# Matching a nanobody to a mixed protein surface

How can one binder suit a surface that is both charged and oily? At this site, glutamates and arginines sit among leucines, isoleucines and valines, mostly on β-strands. Charged groups need water or polar partners, while nonpolar groups favour burial. The target is a contractile injection system protein of the VgrG/Pvc8 family from Pseudostreptobacillus hongkongensis, and the binder is a nanobody. All structures and binding effects here are computed, not measured, and may be mistaken.

Target sequence: MLNKNIFVILNGLELKGLEILELEIRAKYNMRTNLLGIFEIESNEFKKLENNLCQKNVKFEIKNKEQNIFQGIIKEVICENLSDTRVVLRLEAIDSTYVLDEECKNRIYQDTNISYKTIVEDILKNRGINYHISKSFDKKIDKIFYQNETDWKFLVRISSYIGEPIFITTEGVILFGSDNIYNVESVKENVI

Starting nanobody: QVQLAETGGGLVQPGGARTLSCAASESILKFNDMGWYRQAPGKPRELVAEIRRKGKTEYGDSLKGRFTISRDNAANTVNLQMNNLAPEDTALYYCNARKITRQGNINYWGQGTQVTVSS

This is the structural model for those sequences.
């Protein structure tokens, strides 16, 4: 059941009069983290936000008090009029690190004196993305890595090569390696 | 499968009152909008009253005040109290449950119960 203190925020603006009918967050190793939601809003309130929903890369957040439950961008919204006064919104949002999966890029890493950690840091520098890297990435590379794919796909591929998963938290933090993933789950249990 | 059973219909004198009850076969009131609709011969089906999952109600035009929808979560029923009935209220009254899902809406209908207001 959803907590009564849950807030939905679009582009920094808290939505009022929005009822959450269903909310599902999907987070799996080596995959994007996304949210599927069904919401209901009064037609008059929907008119106030309609233009905001038509913009590209609309930021989407769900919070419980000050705790961010999900942070990302809207990928799809389907609107249905149930009546003259009721609108149903069926939406999908994807995690805030999606920029890593937008464009194919070309890179080559052939200096065997660098580590997998160095590659990750090079790709993520100046992107405004929070991440944690396990010590298993301190290993030096043992072959030439050619990237001709999105940054996300490349990061998954090199992590898989060294036997480590990647996980994107609902707050848009990228966790490289199983050590980091287990630590996040432990903290979540203690807060409850 | 959700099944809805209406009871409480029958013959009523003008000015009279009647309570219709809708029993659901499963515990569904939490996840569905519940409603009463009516259809008189030769007319389209129209909304009488609706009670949303969280309790907000809506009524058909000019029915608020005479008709009251409520739910009994313990009995898994939705009731329609009808007061000051007139011949124009004569119709087949249907219970409806609407579940809003990711793929669309699912509507369940009862078979209806007849209310007849004699002149």
């Amino acid at each position: 059941m959803l907590n009564k203190n849950i807030f939905v925020i679009l582009n920094g603006l808290e939505l009022k009069g929005l009822e959450i009918l269903e909310l599902e967050i999907r987070a799996k190793y080596n995959m994007r983290t996304n949210l599927l939601g069904i919401f209901e809003i009064e037609s008059n309130e929907f008119k106030k936000l309609e233009n905001n929903l038509c913009q590209k890369n609309v930021k989407f957040e769900i919070k419980n008090k000050e705790q961010n439950i999900f942070q990302g961008i809207i990928k799809e919204v389907i609107c249905e009029n149930l009546s003259d006064t009721r609108v149903v919104l069926r939406l999908e949002a994807i995690d805030s690190t999606y920029v890593l999966d937008e464009e194919c890029k070309n890179r080559i890493y052939q200096d065997t004196n660098i580590s997998y950690k160095t590659i990750v840091e090079d790709i993520l520098k100046n992107r405004g993305i929070n991440y944690h890297i396990s010590k298993s990435f301190d290993k030096k590379i043992d072959k030439i890595f050619y990237q001709n794919e999105t940054d996300w796909k490349f990061l998954v591929r090199i992590s898989s090569y060294i036997g480590e998963p990647i996980f994107i938290t609902t707050e848009g933090v990228i966790l490289f390696g199983s050590d980091n993933i287990y630590n996040v789950e432990s903290v979540k249990e203690n807060v409850i | 499968q959700v099944q809805l059973a209406e009871t409480g219909g029958g013959l009523v004198q003008p000015g009279g009152a009647r309570t219709l009850s809708c029993a659901a076969s499963e515990s569904i009131l939490k996840f569905n909008d519940m409603g009463w609709y009516r259809q008189a011969p030769g007319k389209p089906r129209e909304l009488v009253a609706e009670i949303r999952r969280k309790g907000k109600t809506e009524y058909g035009d000019s029915l608020k005040g005479r008709f009251t929808i409520s739910r009994d979560n313990a009995a898994n029923t939705v009731n329609l109290q009808m007061n000051n009935l007139a011949p124009e209220d004569t119709a087949l009254y249907y219970c409806n449950a609407r579940k809003i899902t990711r793929q669309g809406n699912i509507n369940y209908w009862g078979q209806g119960t007849q209310v007849t207001v004699s002149s």

Numbering runs sequentially along each chain, not by an antibody scheme. Residues belong to the binder unless marked as the target's. Each mutant is made from and compared with the working design, the best so far.

## 1. D33G

Q: Does D33G undermine what the working design already does well?

A: Yes, predicted binding falls sharply. D33, in CDR1, forms a salt bridge with target R86. Glycine cannot, and the mutant finds no reliable pose. This lone swap suggests that the arginine needs its acidic partner.

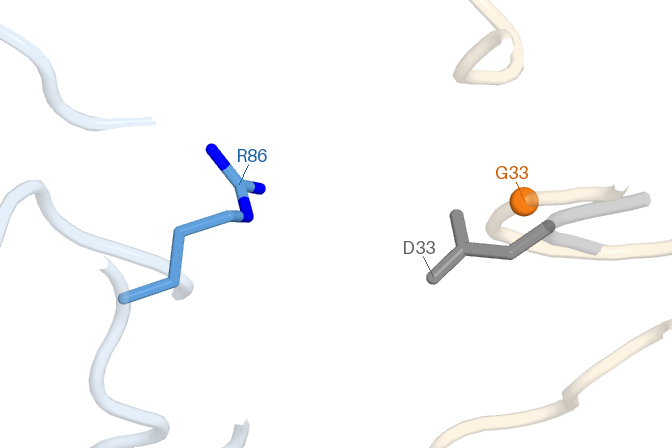
D33G near target R86, with the old side chain gray, the new one orange and target residues blue. Each close-up shows one of several predicted models, with close polar atoms joined by dashes; some don't hold up in repeat predictions, and the text doesn't count them.

## 2. R102L

Q: Which way does predicted affinity move with R102L?

A: It stays about level, so the swap is not kept. In CDR3, R102 pairs with target E22 and E24, lies near the like-charged target R26, and rests on target L36 and I38. Leucine retains only the nonpolar contacts. Elsewhere, R53 loses its bridge to target E40 and its proximity to target R86. Lost attraction and relieved repulsion may cancel.

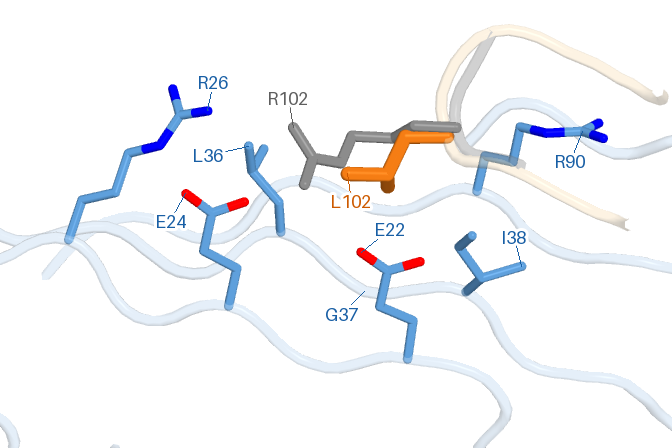
R102L with target E22, E24, R26, L36 and I38.

## 3. I100E + T101G

Q: Does I100E + T101G favour binding or disfavour it?

A: It strongly disfavours predicted binding, leaving no credible pose. In CDR3, I100 lies against target L21 and V88, and T101 makes a backbone hydrogen bond to target R90. Glutamate brings charge to an oily patch and glycine may loosen the loop; either could be responsible.

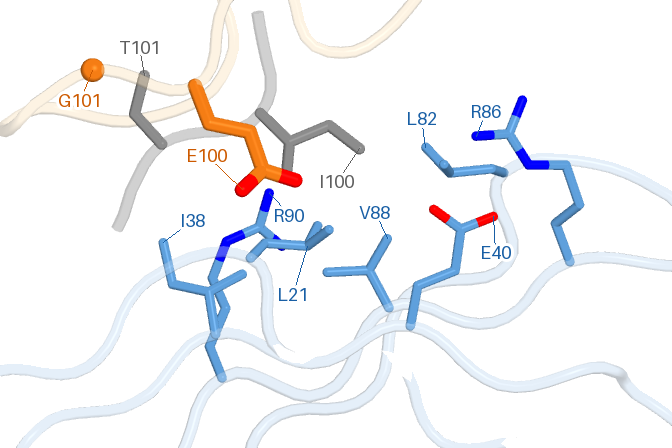
I100E + T101G laid onto the earlier design's pose, with target L21, V88 and R90.

## 4. R52Y + I100V + R102V

Q: Is the binder improved by R52Y + I100V + R102V?

A: It appears not; predicted binding worsens. The pose also changes. R52, in CDR2, bridges target E40 and E42 and leans on target R86, whereas tyrosine holds no lasting contact. V100 only grazes target L21. V102 moves to target I20 and I192, forming a hydrogen bond between its backbone and that of target I20. The new contacts seemingly fail to replace the old.

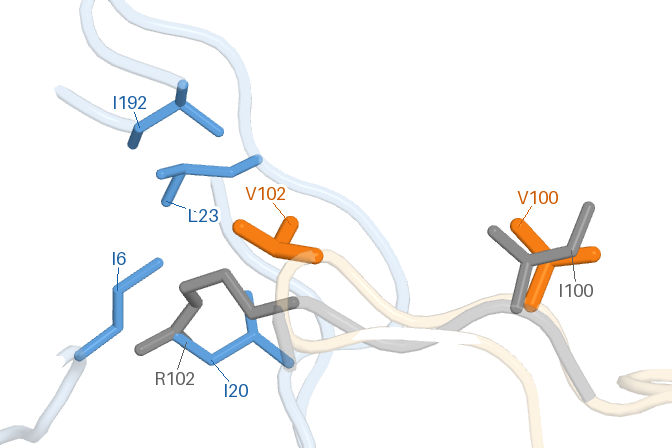
R102V and I100V with target I20, L23 and I192, the old binder laid onto the new pose.

## 5. K54R + I100L + R102W

Q: If we make K54R + I100L + R102W, do we lose affinity?

A: No, we are predicted to gain it, and this mutant becomes the working design. In CDR2, K54 rests on target E19, while R54 hydrogen-bonds to the backbone of target I20. L100 keeps target V88 and trades target L21 for L82. W102 gives up the arginine's salt bridges and spreads over target L36, R90, L91 and E92. R53 again leaves target E40 and R86. The broad ring plausibly suits this strand surface, but no swap earns sole credit.

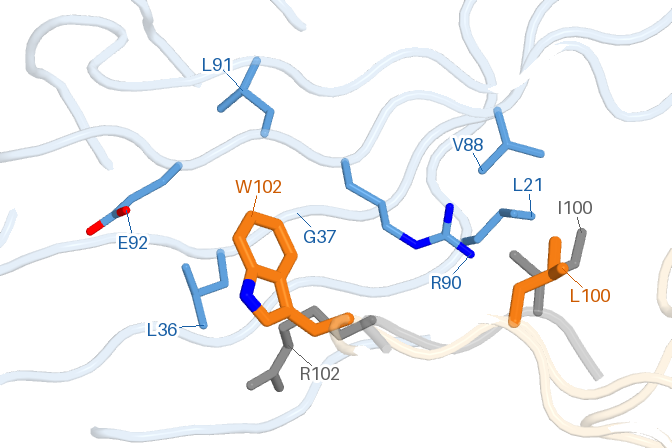
R102W and I100L with target L21, L36, V88, R90, L91 and E92.

## 6. R98K + L100Y + G104L

Q: Is R98K + L100Y + G104L a gain, a loss or neutral for binding?

A: A predicted loss. In CDR3, R98 touches target L82 near target R86, but lysine finds no steady partner. Y100 exchanges target V88 for L21 while keeping L82. L104, like the glycine, merely brushes target R90. W102 gains a backbone hydrogen bond to target R90, and R52 loses target E42. The added bulk seems to buy little.

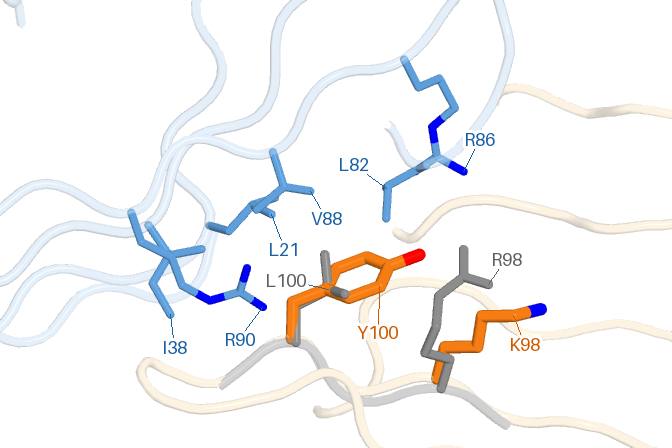
L100Y and R98K with target L21, L82, R86 and V88.

## 7. E58Y + R98I

Q: Does E58Y + R98I undermine the working design?

A: Yes, severely in the prediction, with no dependable pose. The swaps remove the CDR2 carboxylate that hydrogen-bonds to target S83 and the long arginine that reaches target L82. Any relief from repulsion between R98 and target R86 apparently falls short.

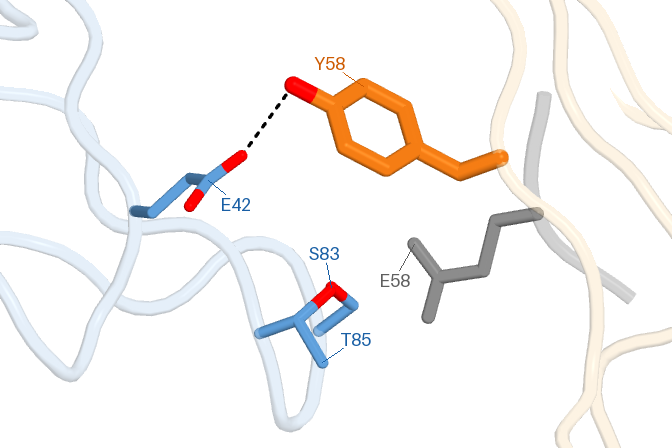
E58Y with target E42, S83 and T85.

## 8. R52L + R54V

Q: Where does predicted affinity go with R52L + R54V?

A: Steeply downward, and no convincing pose emerges. Nonpolar side chains can supply neither the R52 bridges to target E40 and E42 nor the R54 hydrogen bond to the backbone of target I20. This acidic region probably prefers polar partners.

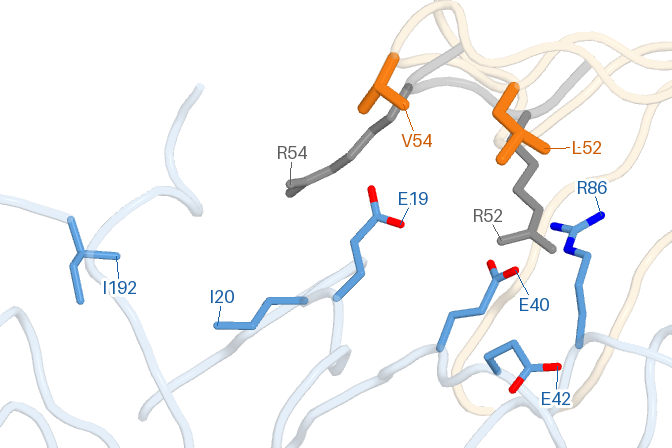
R52L + R54V with target E19, I20, E40, E42 and R86.

## 9. R52W + T101H

Q: Does R52W + T101H help binding or hinder it?

A: It is predicted to hinder it. W52 still leans on target R86 but loses the bridges to target E40 and E42. H101 preserves the backbone hydrogen bond to target R90, and R54 gains contact with target L21. The missing charge at 52 is the likelier cause, though it is not isolated.

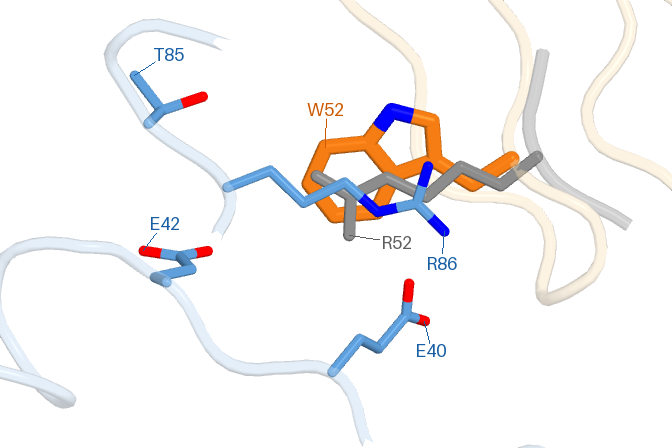
R52W with target E40, E42 and R86.

## 10. K56Y + L100Y

Q: Is the binder improved by K56Y + L100Y?

A: Apparently not; modelled binding weakens. In CDR2, K56 skims target E42 and its replacement skims target E19. Y100 adds target L21 and I38 to the leucine's contacts. However, R52 loses target E42, R54 loses its bond to target I20, and R98 leaves target L82. The large ring may gain contacts by displacing its neighbours.

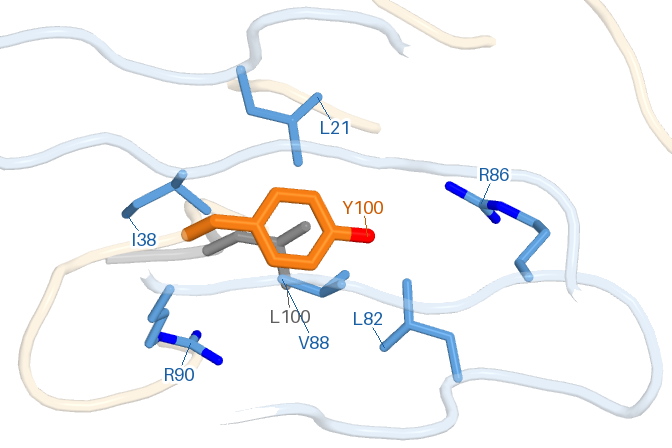
L100Y with target L21, I38, L82 and V88.

## 11. R54F + R98M + W102Y

Q: If we make R54F + R98M + W102Y, do we lose affinity?

A: Yes, predicted affinity drops a long way, and the pose becomes uncertain. F54 has no side-chain donor for the backbone of target I20, M98 replaces the arginine at target L82, and Y102 offers a smaller ring to target L36, R90, L91 and E92. Their effects cannot be separated.

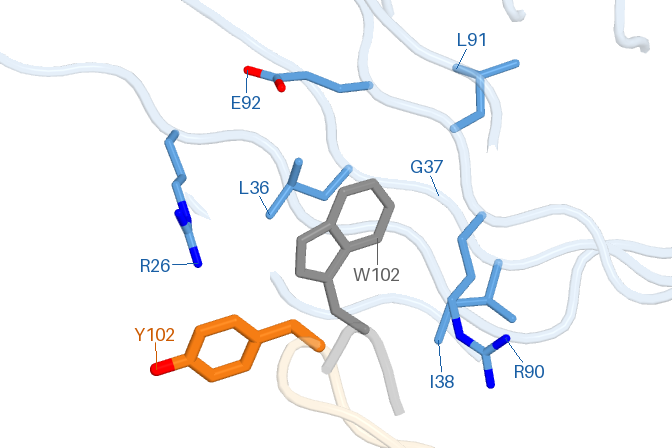
W102Y laid onto the earlier design's pose, with target L36, R90, L91 and E92.

## 12. R53W + G104S

Q: Should we label R53W + G104S a gain, a loss or neutral?

A: A loss in computed binding. R53, in CDR2, lightly touches target L21 and I192, while tryptophan makes no stable contact. G104 only brushes target R90, whereas S104 and W102 now both form backbone hydrogen bonds to it. L100 slips off target L82. The new bonds may not repay the lost packing.

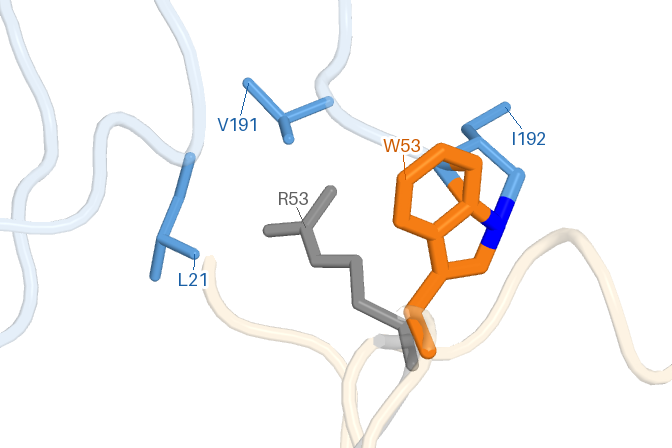
R53W with target L21, V191 and I192.

## 13. L100G

Q: Does L100G undermine the working design?

A: Yes, predicted binding is far weaker, with no trustworthy pose. Glycine removes the side chain covering target L82 and V88 and makes the loop more flexible. This single swap suggests that position 100 is a hydrophobic anchor.

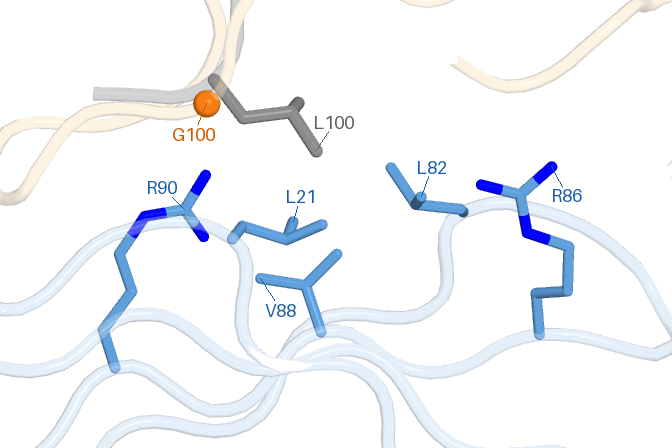
L100G with target L21, L82 and V88.

## 14. N105T

Q: Which way does predicted affinity move with N105T?

A: Upward, so this mutant is the new working design. At this CDR3 position, asparagine and threonine both hydrogen-bond to target E80 and R90. Meanwhile, R52 loses target E42 and R54 loses its bond to target I20. The contacts do not explain the gain, though β-branched threonine might steady the loop.

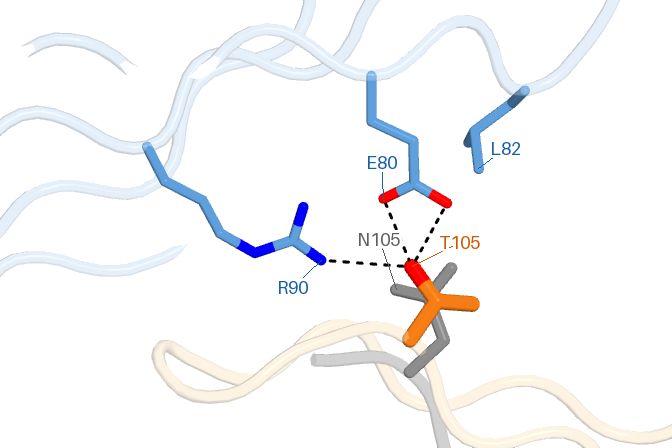
N105T with target E80, L82 and R90.

## 15. R54Q + L100I

Q: Does R54Q + L100I favour binding or disfavour it?

A: It favours predicted binding, and both swaps join the working design. By now, R54 bridges target E19 and hydrogen-bonds to the backbone of target I192; glutamine simply rests against that isoleucine. The restored I100 keeps target V88 and shifts from target L82 back to L21. Position 54 seems not to need a charge, but either swap could supply the gain.

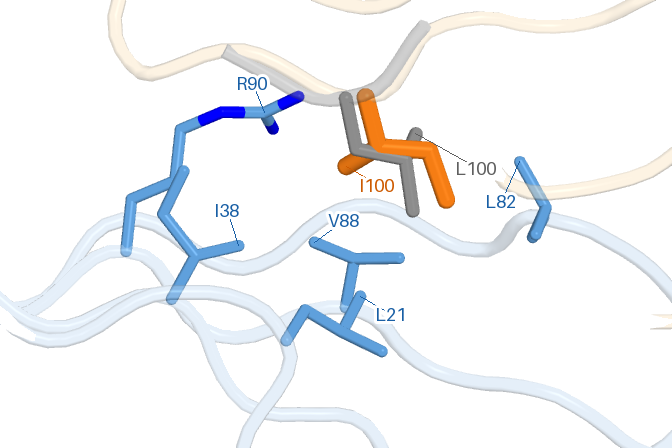
L100I with target L21, L82 and V88.

## 16. N32F + R98K + W102H

Q: Is the binder improved by N32F + R98K + W102H?

A: It appears not; predicted binding is much worse, with no settled pose. F32 adds bulk in CDR1 where asparagine just reaches target L21. K98 keeps a positive charge near target R86. H102 shrinks the ring covering target L36, I38, R90, L91 and E92. Reduced packing is plausible, but the cause is unresolved.

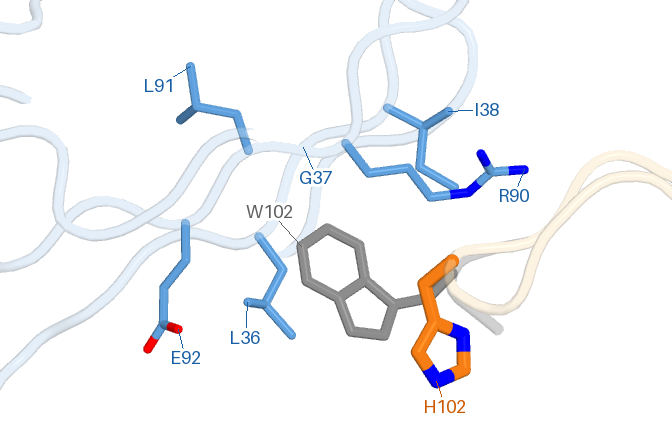
W102H laid onto the earlier design's pose, with target L36, I38, R90, L91 and E92.

## What this target wants

The best design is mutant 15, which differs from the start by K54Q + R102W + N105T. It has a confidently modelled interface and far better predicted binding than the start.

Final nanobody: QVQLAETGGGLVQPGGARTLSCAASESILKFNDMGWYRQAPGKPRELVAEIRRQGKTEYGDSLKGRFTISRDNAANTVNLQMNNLAPEDTALYYCNARKITWQGTINYWGQGTQVTVSS

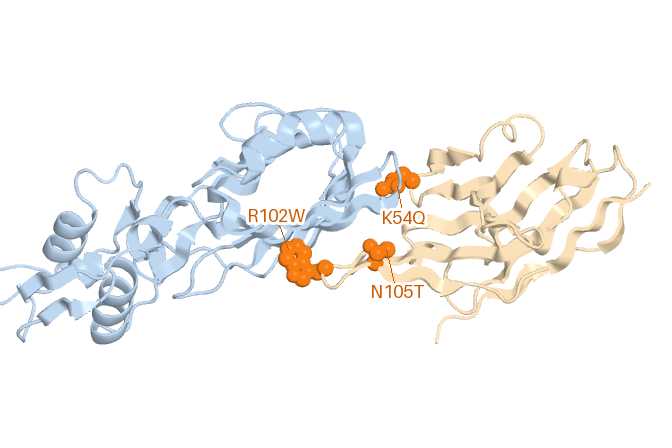
The final complex, with the target pale blue, the binder pale orange and side chains that differ from the start as orange spheres.

The predictions favour acidic D33 and E50 paired with target R86, and positive R52 reaching target E40 and, in the final pose, E19. Position 54 accepts neutral glutamine against target I192.

In CDR3, they favour a medium-sized branched side chain, isoleucine or leucine, at 100 over target V88 and L21 or L82. Tryptophan suits 102, spanning target L36, I38, R90, L91 and E92. T101 and G104 make backbone hydrogen bonds to target R90, and threonine is preferred to asparagine at 105, bonding to target E80 and R90.

The clearest predicted changes to avoid are glycine at 33 or 100. Mutants that replace R52 or R98, put glutamate, valine or tyrosine at 100, or give 102 a smaller ring also fare worse, although each carries other swaps that may share the blame.